A binder for this site on a CBS domain-containing protein from Gammaproteobacteria had to cover a largely helical, nonpolar surface bordered by arginines, shielding hydrocarbon from water without leaving nearby charges unsatisfied. Binding was never measured, and all structures and outcomes described here were computed predictions.

The target sequence was: MFRSIRISDYMTTNLITVTPDTDLLAAVDMLIKHGISGMPVVDNGALVGMVSEHDCLSGILKGTYQGEVGGRVSEVMSSGVDTVRQDTDVVSVAELFMQQGRRRLPVVDSAGKLVGQISRCDILRAVRAYEIPTSA

The starting design, a 63-residue minibinder, was: DMAELKMKPRIILELGAEFFDDDPPVKAKAHELFALLQAGKASEKDVEQAMVVQEKFFEKLDQ

Predicted structure:
Amino acid sequence: MFRSIRISDYMTTNLITVTPDTDLLAAVDMLIKHGISGMPVVDNGALVGMVSEHDCLSGILKGTYQGEVGGRVSEVMSSGVDTVRQDTDVVSVAELFMQQGRRRLPVVDSAGKLVGQISRCDILRAVRAYEIPTSA
Amino acid sequence: DMAELKMKPRIILELGAEFFDDDPPVKAKAHELFALLQAGKASEKDVEQAMVVQEKFFEKLDQ
């Protein structure tokens, strides 16, 4: 019963994303404006990476040191991103969050398209809403 | 169902505690209460305190 709750009911579908060609300064501006520390990188709807504020700032600092400005997200993003499927149960995702220091995970469909993201807050909302049966 | 009974408070106290990095006493209290509950050593007062701490987590969650 508790494991029958799917993250698709609690995930965020209004996604803040960038492309591989997005300028690093623009990516940092988006992170600051939306109050997030990282976001998915998408190319034609497909999830191709993740980029963090730390990644962007590191790339900007390296470019500044070398006399270059305006690096791209593709230069600093992480590929091979851990994802969850939208039909994954809430408990399985909660266990991932408790085992890892991640605050959110991208949610993909069976084709690998980005369909949402799930956060620790989303998991807490799902768990709070579930009433555990106390009798048969 | 016993697995479910253990999972709900574990998830709430462990994930909720991470929202209080700026309040170390509350974070430490949450981890302490979870450990007592998990070990079966929680007193009636500890259970009441755990409920109070969970309400703080949900208040922060609703912001």

Each mutant was made from the best design so far, termed the template, and compared with it.

In the model, K8Y in helix 1 appeared to leave the binder worse at binding. Lys8 had lain against the target's Phe2, Val127 and Ile132 and hydrogen-bonded to the backbone of Tyr130. The mutant could not be placed reliably, perhaps because a rigid ring could not reproduce lysine's flexible stem and terminal donor.

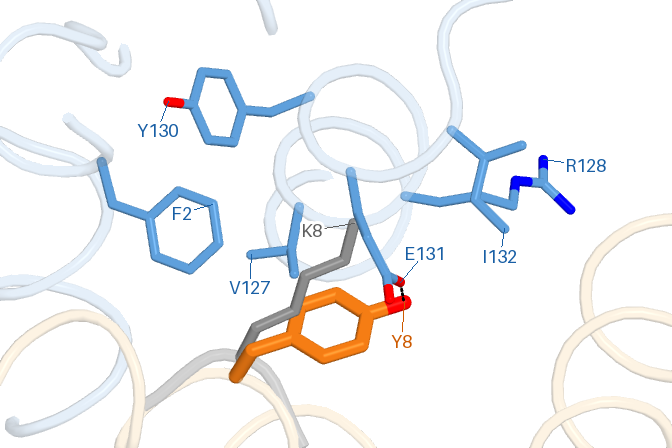
K8Y near target Phe2, Val127, Tyr130 and Ile132, with the old side chain gray, the new one orange and target residues blue. Here and below, any dashes link polar atoms that lie close in one sampled model; the text counts only contacts that most of the models share.

For I12T, also in helix 1, predicted binding was higher. Ile12 had touched the target's Val127, whereas threonine met its Leu124. Elsewhere, binder Phe58 gained a backbone hydrogen bond to target Arg128, and binder Lys8 lost contact with target Phe2. The smaller side chain may have let the helices settle differently against the site. This mutant became the template.

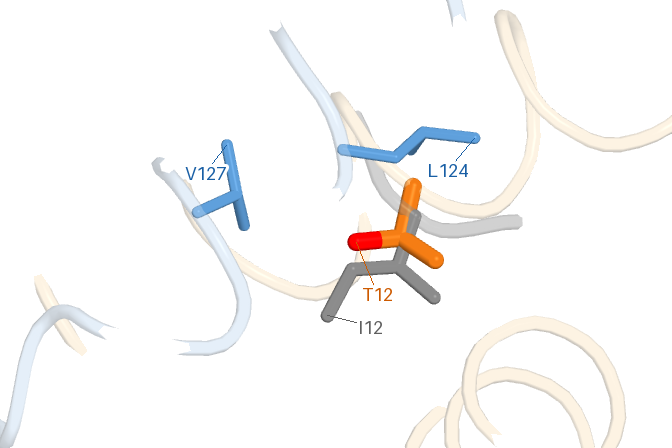
I12T beside target Leu124 and Val127.

When T12F was introduced, predicted affinity fell sharply. Threonine's contact with target Leu124 gave way to a complex with no dependable arrangement, suggesting that the position had too little room for an aromatic ring.

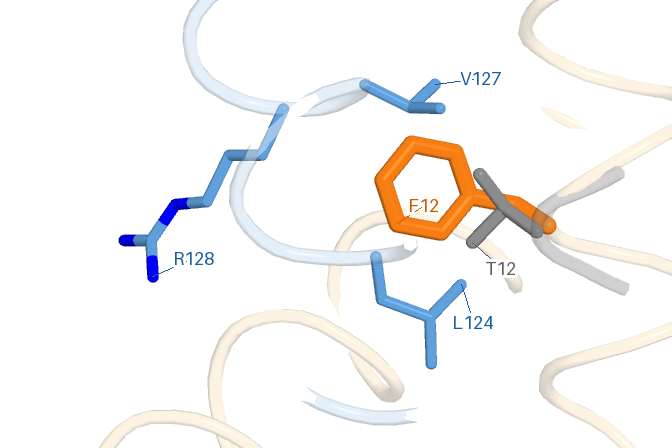
T12F with target Leu124, Val127 and Arg128.

The F58Y mutant, altered in helix 3, was predicted to bind worse and was dropped. Phe58 had rested on the target's Val127 and Arg128, but the mutant had no well-defined binding mode. The added hydroxyl may have been crowded or lacked a polar partner.

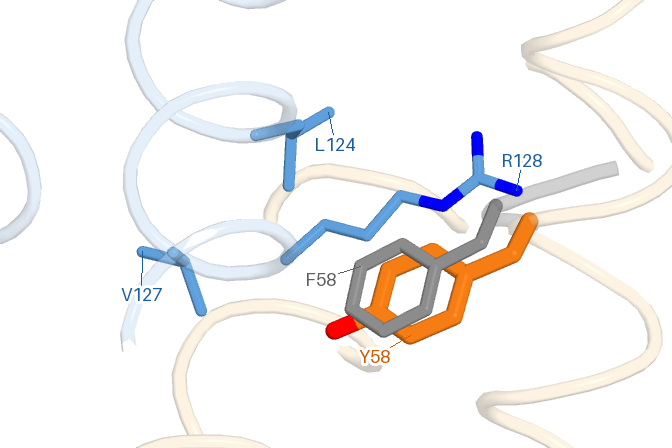
F58Y near target Leu124, Val127 and Arg128.

L5M, in helix 1, was probably indistinguishable from the template in modelled affinity. Leucine had only grazed target Ile132, and methionine made fuller contact without evident benefit. Leu5 was retained.

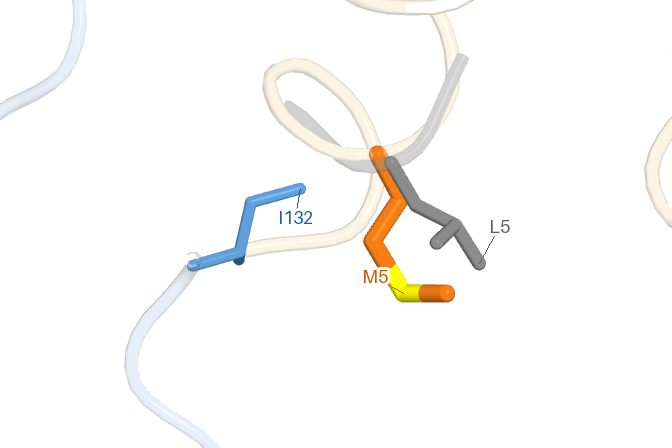
L5M beside target Ile132.

With H31N, in helix 2, computed binding moved in neither direction. Neither side chain contacted the target consistently. Target Phe2 regained contact with binder Lys8 and lost it with binder Ile11, and the template stood.

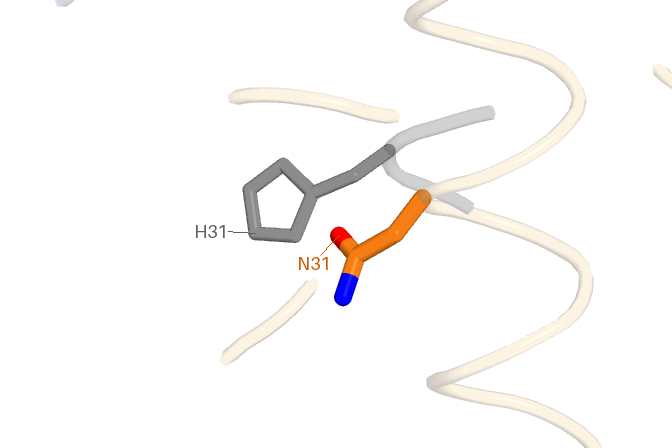
H31N, with no target residue close enough to be drawn.

In the model, F57V in helix 3 appeared to make the binder far better at binding. Phe57 had made no persistent target contact, whereas valine reached the target's Leu124. Binder Lys8 again replaced Ile11 against target Phe2, and binder Phe19 parted from target Cys121. Since the same exchange at Phe2 had accompanied the neutral H31N, the likelier explanation was that compact valine fitted beside Leu124 where the ring could not. F57V joined I12T in the template.

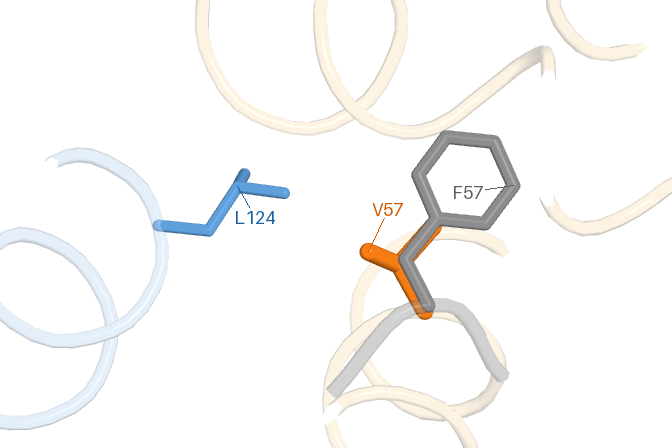
F57V beside target Leu124.

For T12L, predicted binding was much lower. Like the original isoleucine, leucine touched target Val127 instead of Leu124. Binder Ile11 also gained Val127, but binder Glu4, Val57 and Phe58 lost their packing against target Tyr130, Leu124 and Val127, respectively. Isoleucine, phenylalanine and leucine had all ranked below threonine, suggesting that bulk here disturbed the surrounding interface.

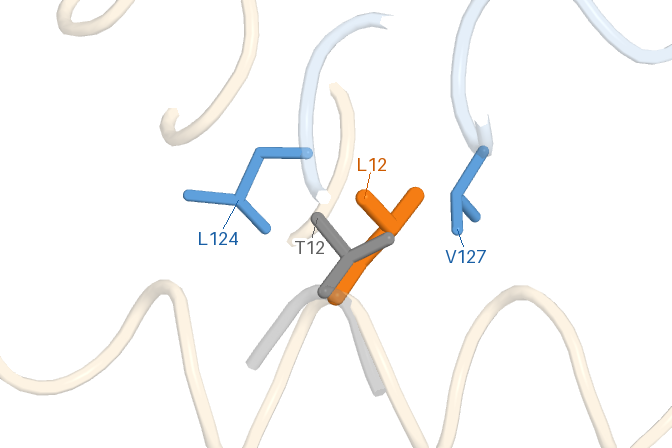
T12L with target Leu124 and Val127.

When L15P was placed in helix 1, expected affinity dropped steeply. Leu15 had sat among the target's Ala94, Phe97, Arg120, Ile123 and Leu124, and no trustworthy complex emerged with proline. Lacking both an amide hydrogen and leucine's reach, proline probably distorted the helix and vacated this largely nonpolar pocket.

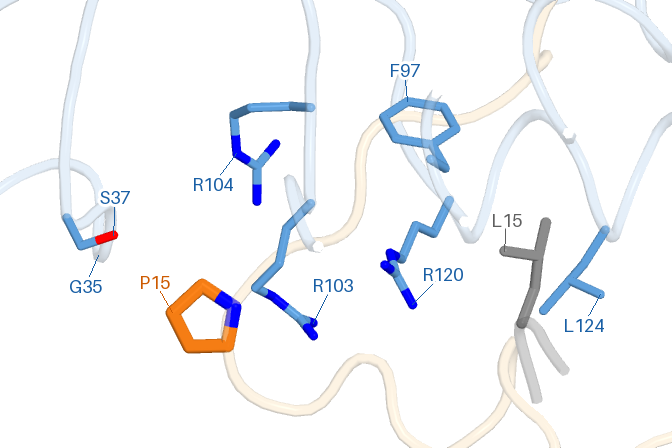
L15P laid onto the template's pose, near target Phe97, Arg120 and Leu124.

The F58A mutant was predicted to bind far worse and was set aside. Alanine preserved the backbone hydrogen bond and packing with target Arg128 but no longer reached Val127. Among several shifts in helix 1, binder Lys8 lost its hydrogen bond to the target's Val127 backbone. Together with F58Y, this suggested a need for a large, wholly nonpolar side chain.

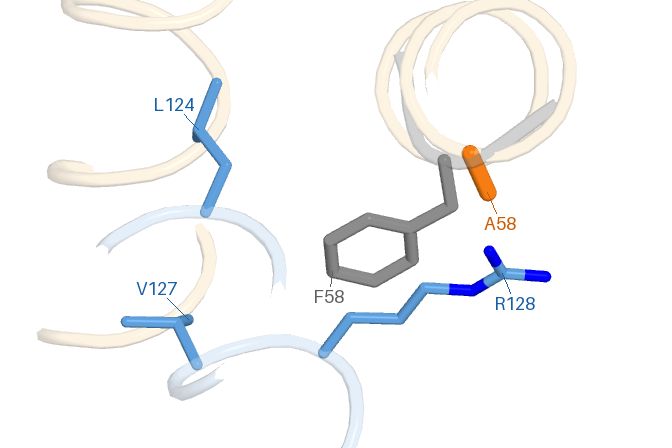
F58A near target Leu124, Val127 and Arg128.

L61D, in helix 3, probably bound far more loosely than the template, according to the model. Leu61 had contacted the target's Cys121, Leu124, Arg125 and Arg128, and the mutant's position on the target was uncertain. Although the arginines might seem to invite an acid, aspartate presumably sacrificed nonpolar packing and was costly to strip of water.

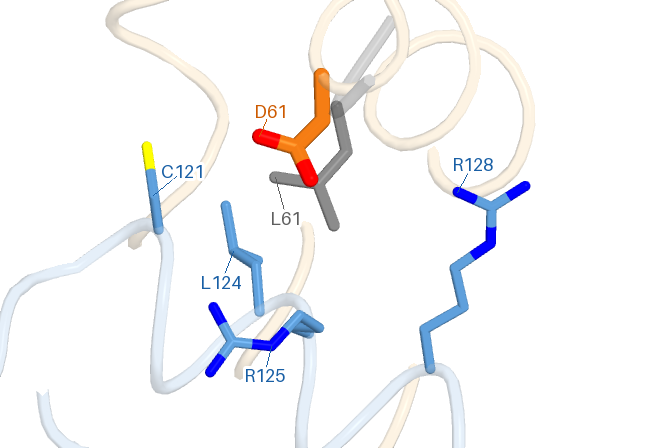
L61D among target Cys121, Leu124, Arg125 and Arg128.

With E18D, in helix 1, predicted binding showed no shift. Both acids formed a salt bridge with target Arg103, whose flexibility may have accommodated the shorter side chain. Glu18 stayed.

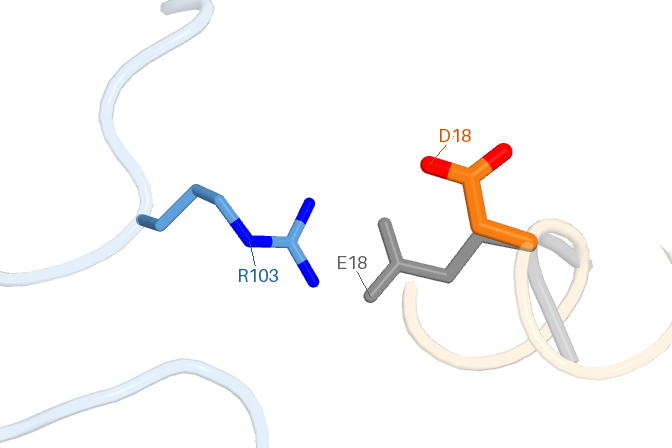
E18D beside target Arg103.

In the model, I11L in helix 1 appeared to leave binding no better or worse. Isoleucine had touched target Val91 and Ala94, while leucine turned to Val127. Binder Glu4 and Phe19 gained contacts with target Met1 and Cys121, respectively, and binder Lys8 lost a hydrogen bond. These changes may have offset one another, and the mutation was not kept.

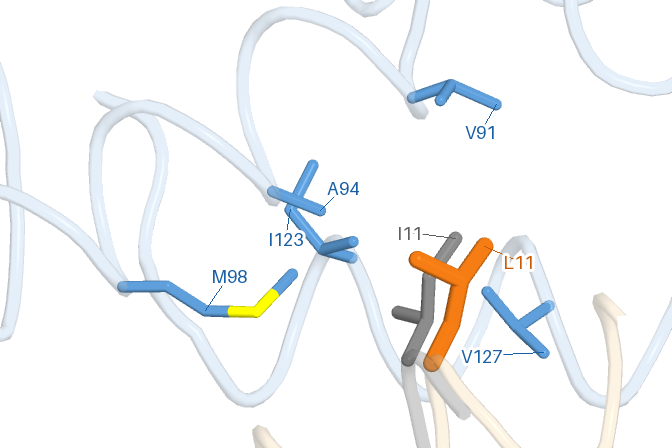
I11L with target Val91, Ala94 and Val127.

For R10Q, in the same helix, computed binding was steady. Arginine's salt bridge with target Glu95 was replaced by a glancing contact with Met98, and binder Ile11 lost target Val91. The bridge apparently contributed little, as is common where water competes for charged groups. The template was unchanged.

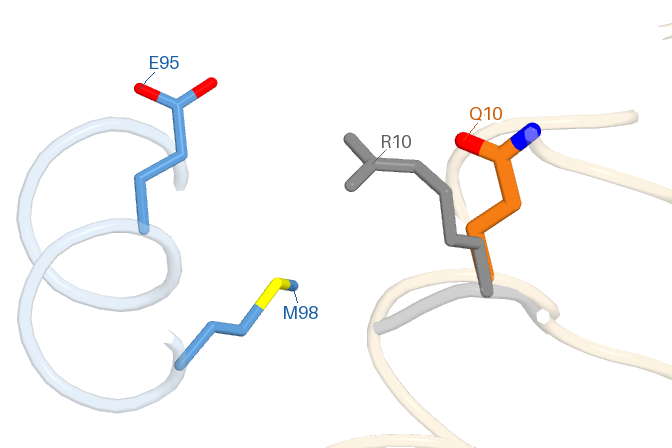
R10Q near target Glu95 and Met98.

When L15W was introduced, predicted affinity fell. Tryptophan retained leucine's partners and added target Met98. However, binder Ile11 shifted from target Val91 to Leu124 and Val127, and binder Glu4 lost its hydrogen bond and packing with target Tyr130. The large indole may have entered the pocket only by displacing helix 1.

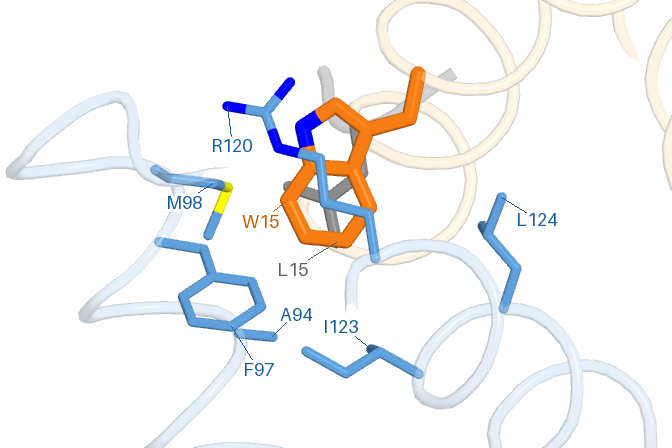
L15W among target Ala94, Phe97, Met98, Arg120, Ile123 and Leu124.

The E14G mutant, altered in helix 1, was predicted to bind better and became the template. Glu14 had lain against target Met98, whereas glycine only brushed Met98 and Arg120. The contacts did not explain the gain, and glycine usually destabilizes helices. Removing a charge from beside nonpolar methionine was one possible cause.

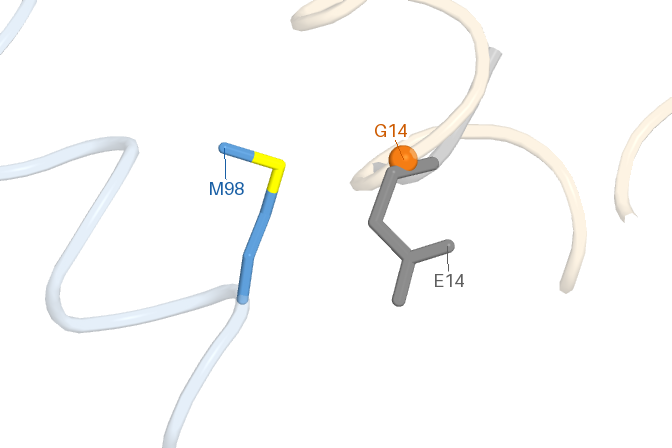
E14G beside target Met98.

D1N, in the binder's N-terminal loop, probably matched the template in predicted affinity. Both residues merely skimmed target Ile132 and Pro133, so the charge seemed unimportant, and Asp1 remained.

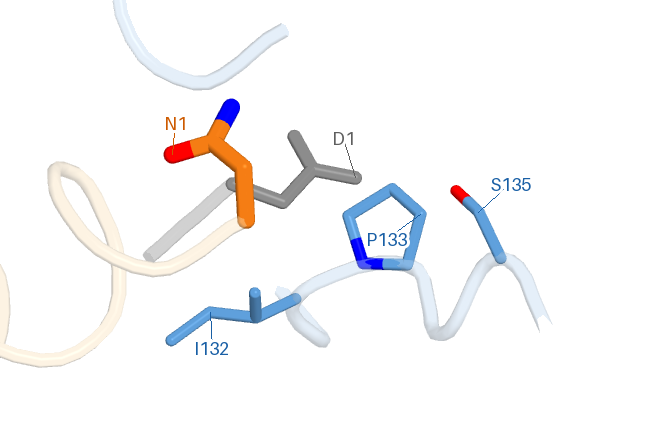
D1N near target Ile132, Pro133 and Ser135.

With H31Y, modelled binding went neither up nor down. Tyrosine, like histidine and asparagine at this helix 2 position, found no lasting partner on the target and was not adopted.

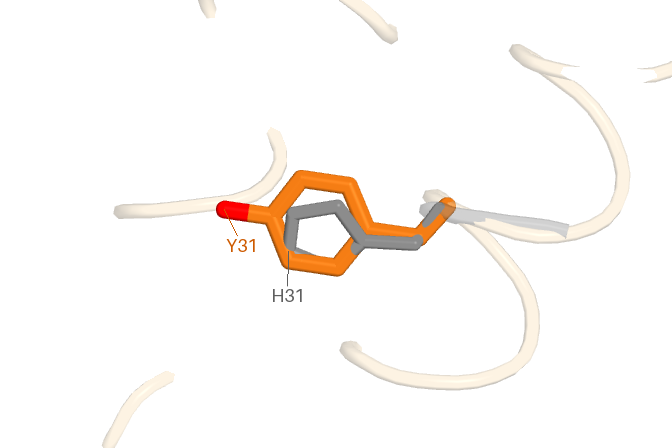
H31Y, with no target residue near enough to show.

In the model, L15F appeared to leave the binder worse at binding. Phenylalanine kept leucine's contacts with target Phe97, Met98, Arg120, Ile123 and Leu124 and added Ala94. As with tryptophan, broader contact brought no advantage, suggesting that the pocket suited leucine's branched shape better than a flat ring.

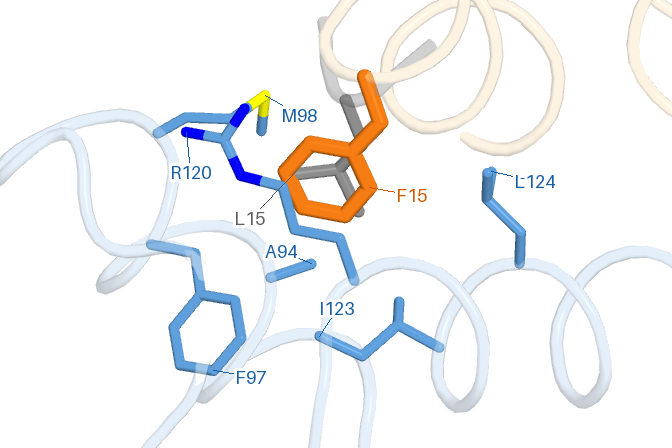
L15F among target Ala94, Phe97, Met98, Arg120, Ile123 and Leu124.

The best design overall carried I12T, E14G and F57V, ranked far above the start in predicted binding, and had a confidently modelled interface.

Its sequence was: DMAELKMKPRITLGLGAEFFDDDPPVKAKAHELFALLQAGKASEKDVEQAMVVQEKVFEKLDQ

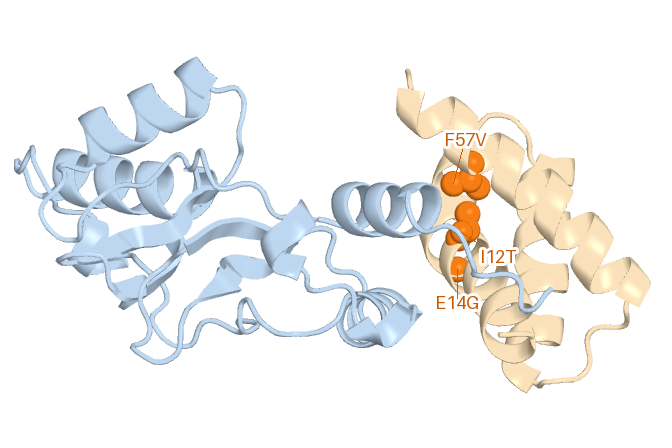
The final complex, with the target pale blue, the binder pale orange and side chains differing from the start as orange spheres.

Taken together, the predictions favored closely fitted packing by helices 1 and 3 around the target's Leu124, Val127 and Arg128. On the binder, the interface rested on leucine at 15 and 61, phenylalanine at 58, and lysine at 8, which both packed and donated hydrogen bonds to the target backbone. Smaller residues were preferred nearby, namely threonine at 12, valine at 57 and glycine at 14. Around this core, binder Glu4 hydrogen-bonded to target Phe2 and Tyr130, binder Glu18 paired with target Arg103 and Arg120, and binder Asp62 with target Arg128, although the need for these acids was not tested.

Binder positions 1, 5, 10, 11, 18 and 31 tolerated the substitutions tried. The predictions disfavored bulk at 12, proline or aromatic rings at 15, tyrosine at 8 or 58, truncation at 58, and an acid at 61.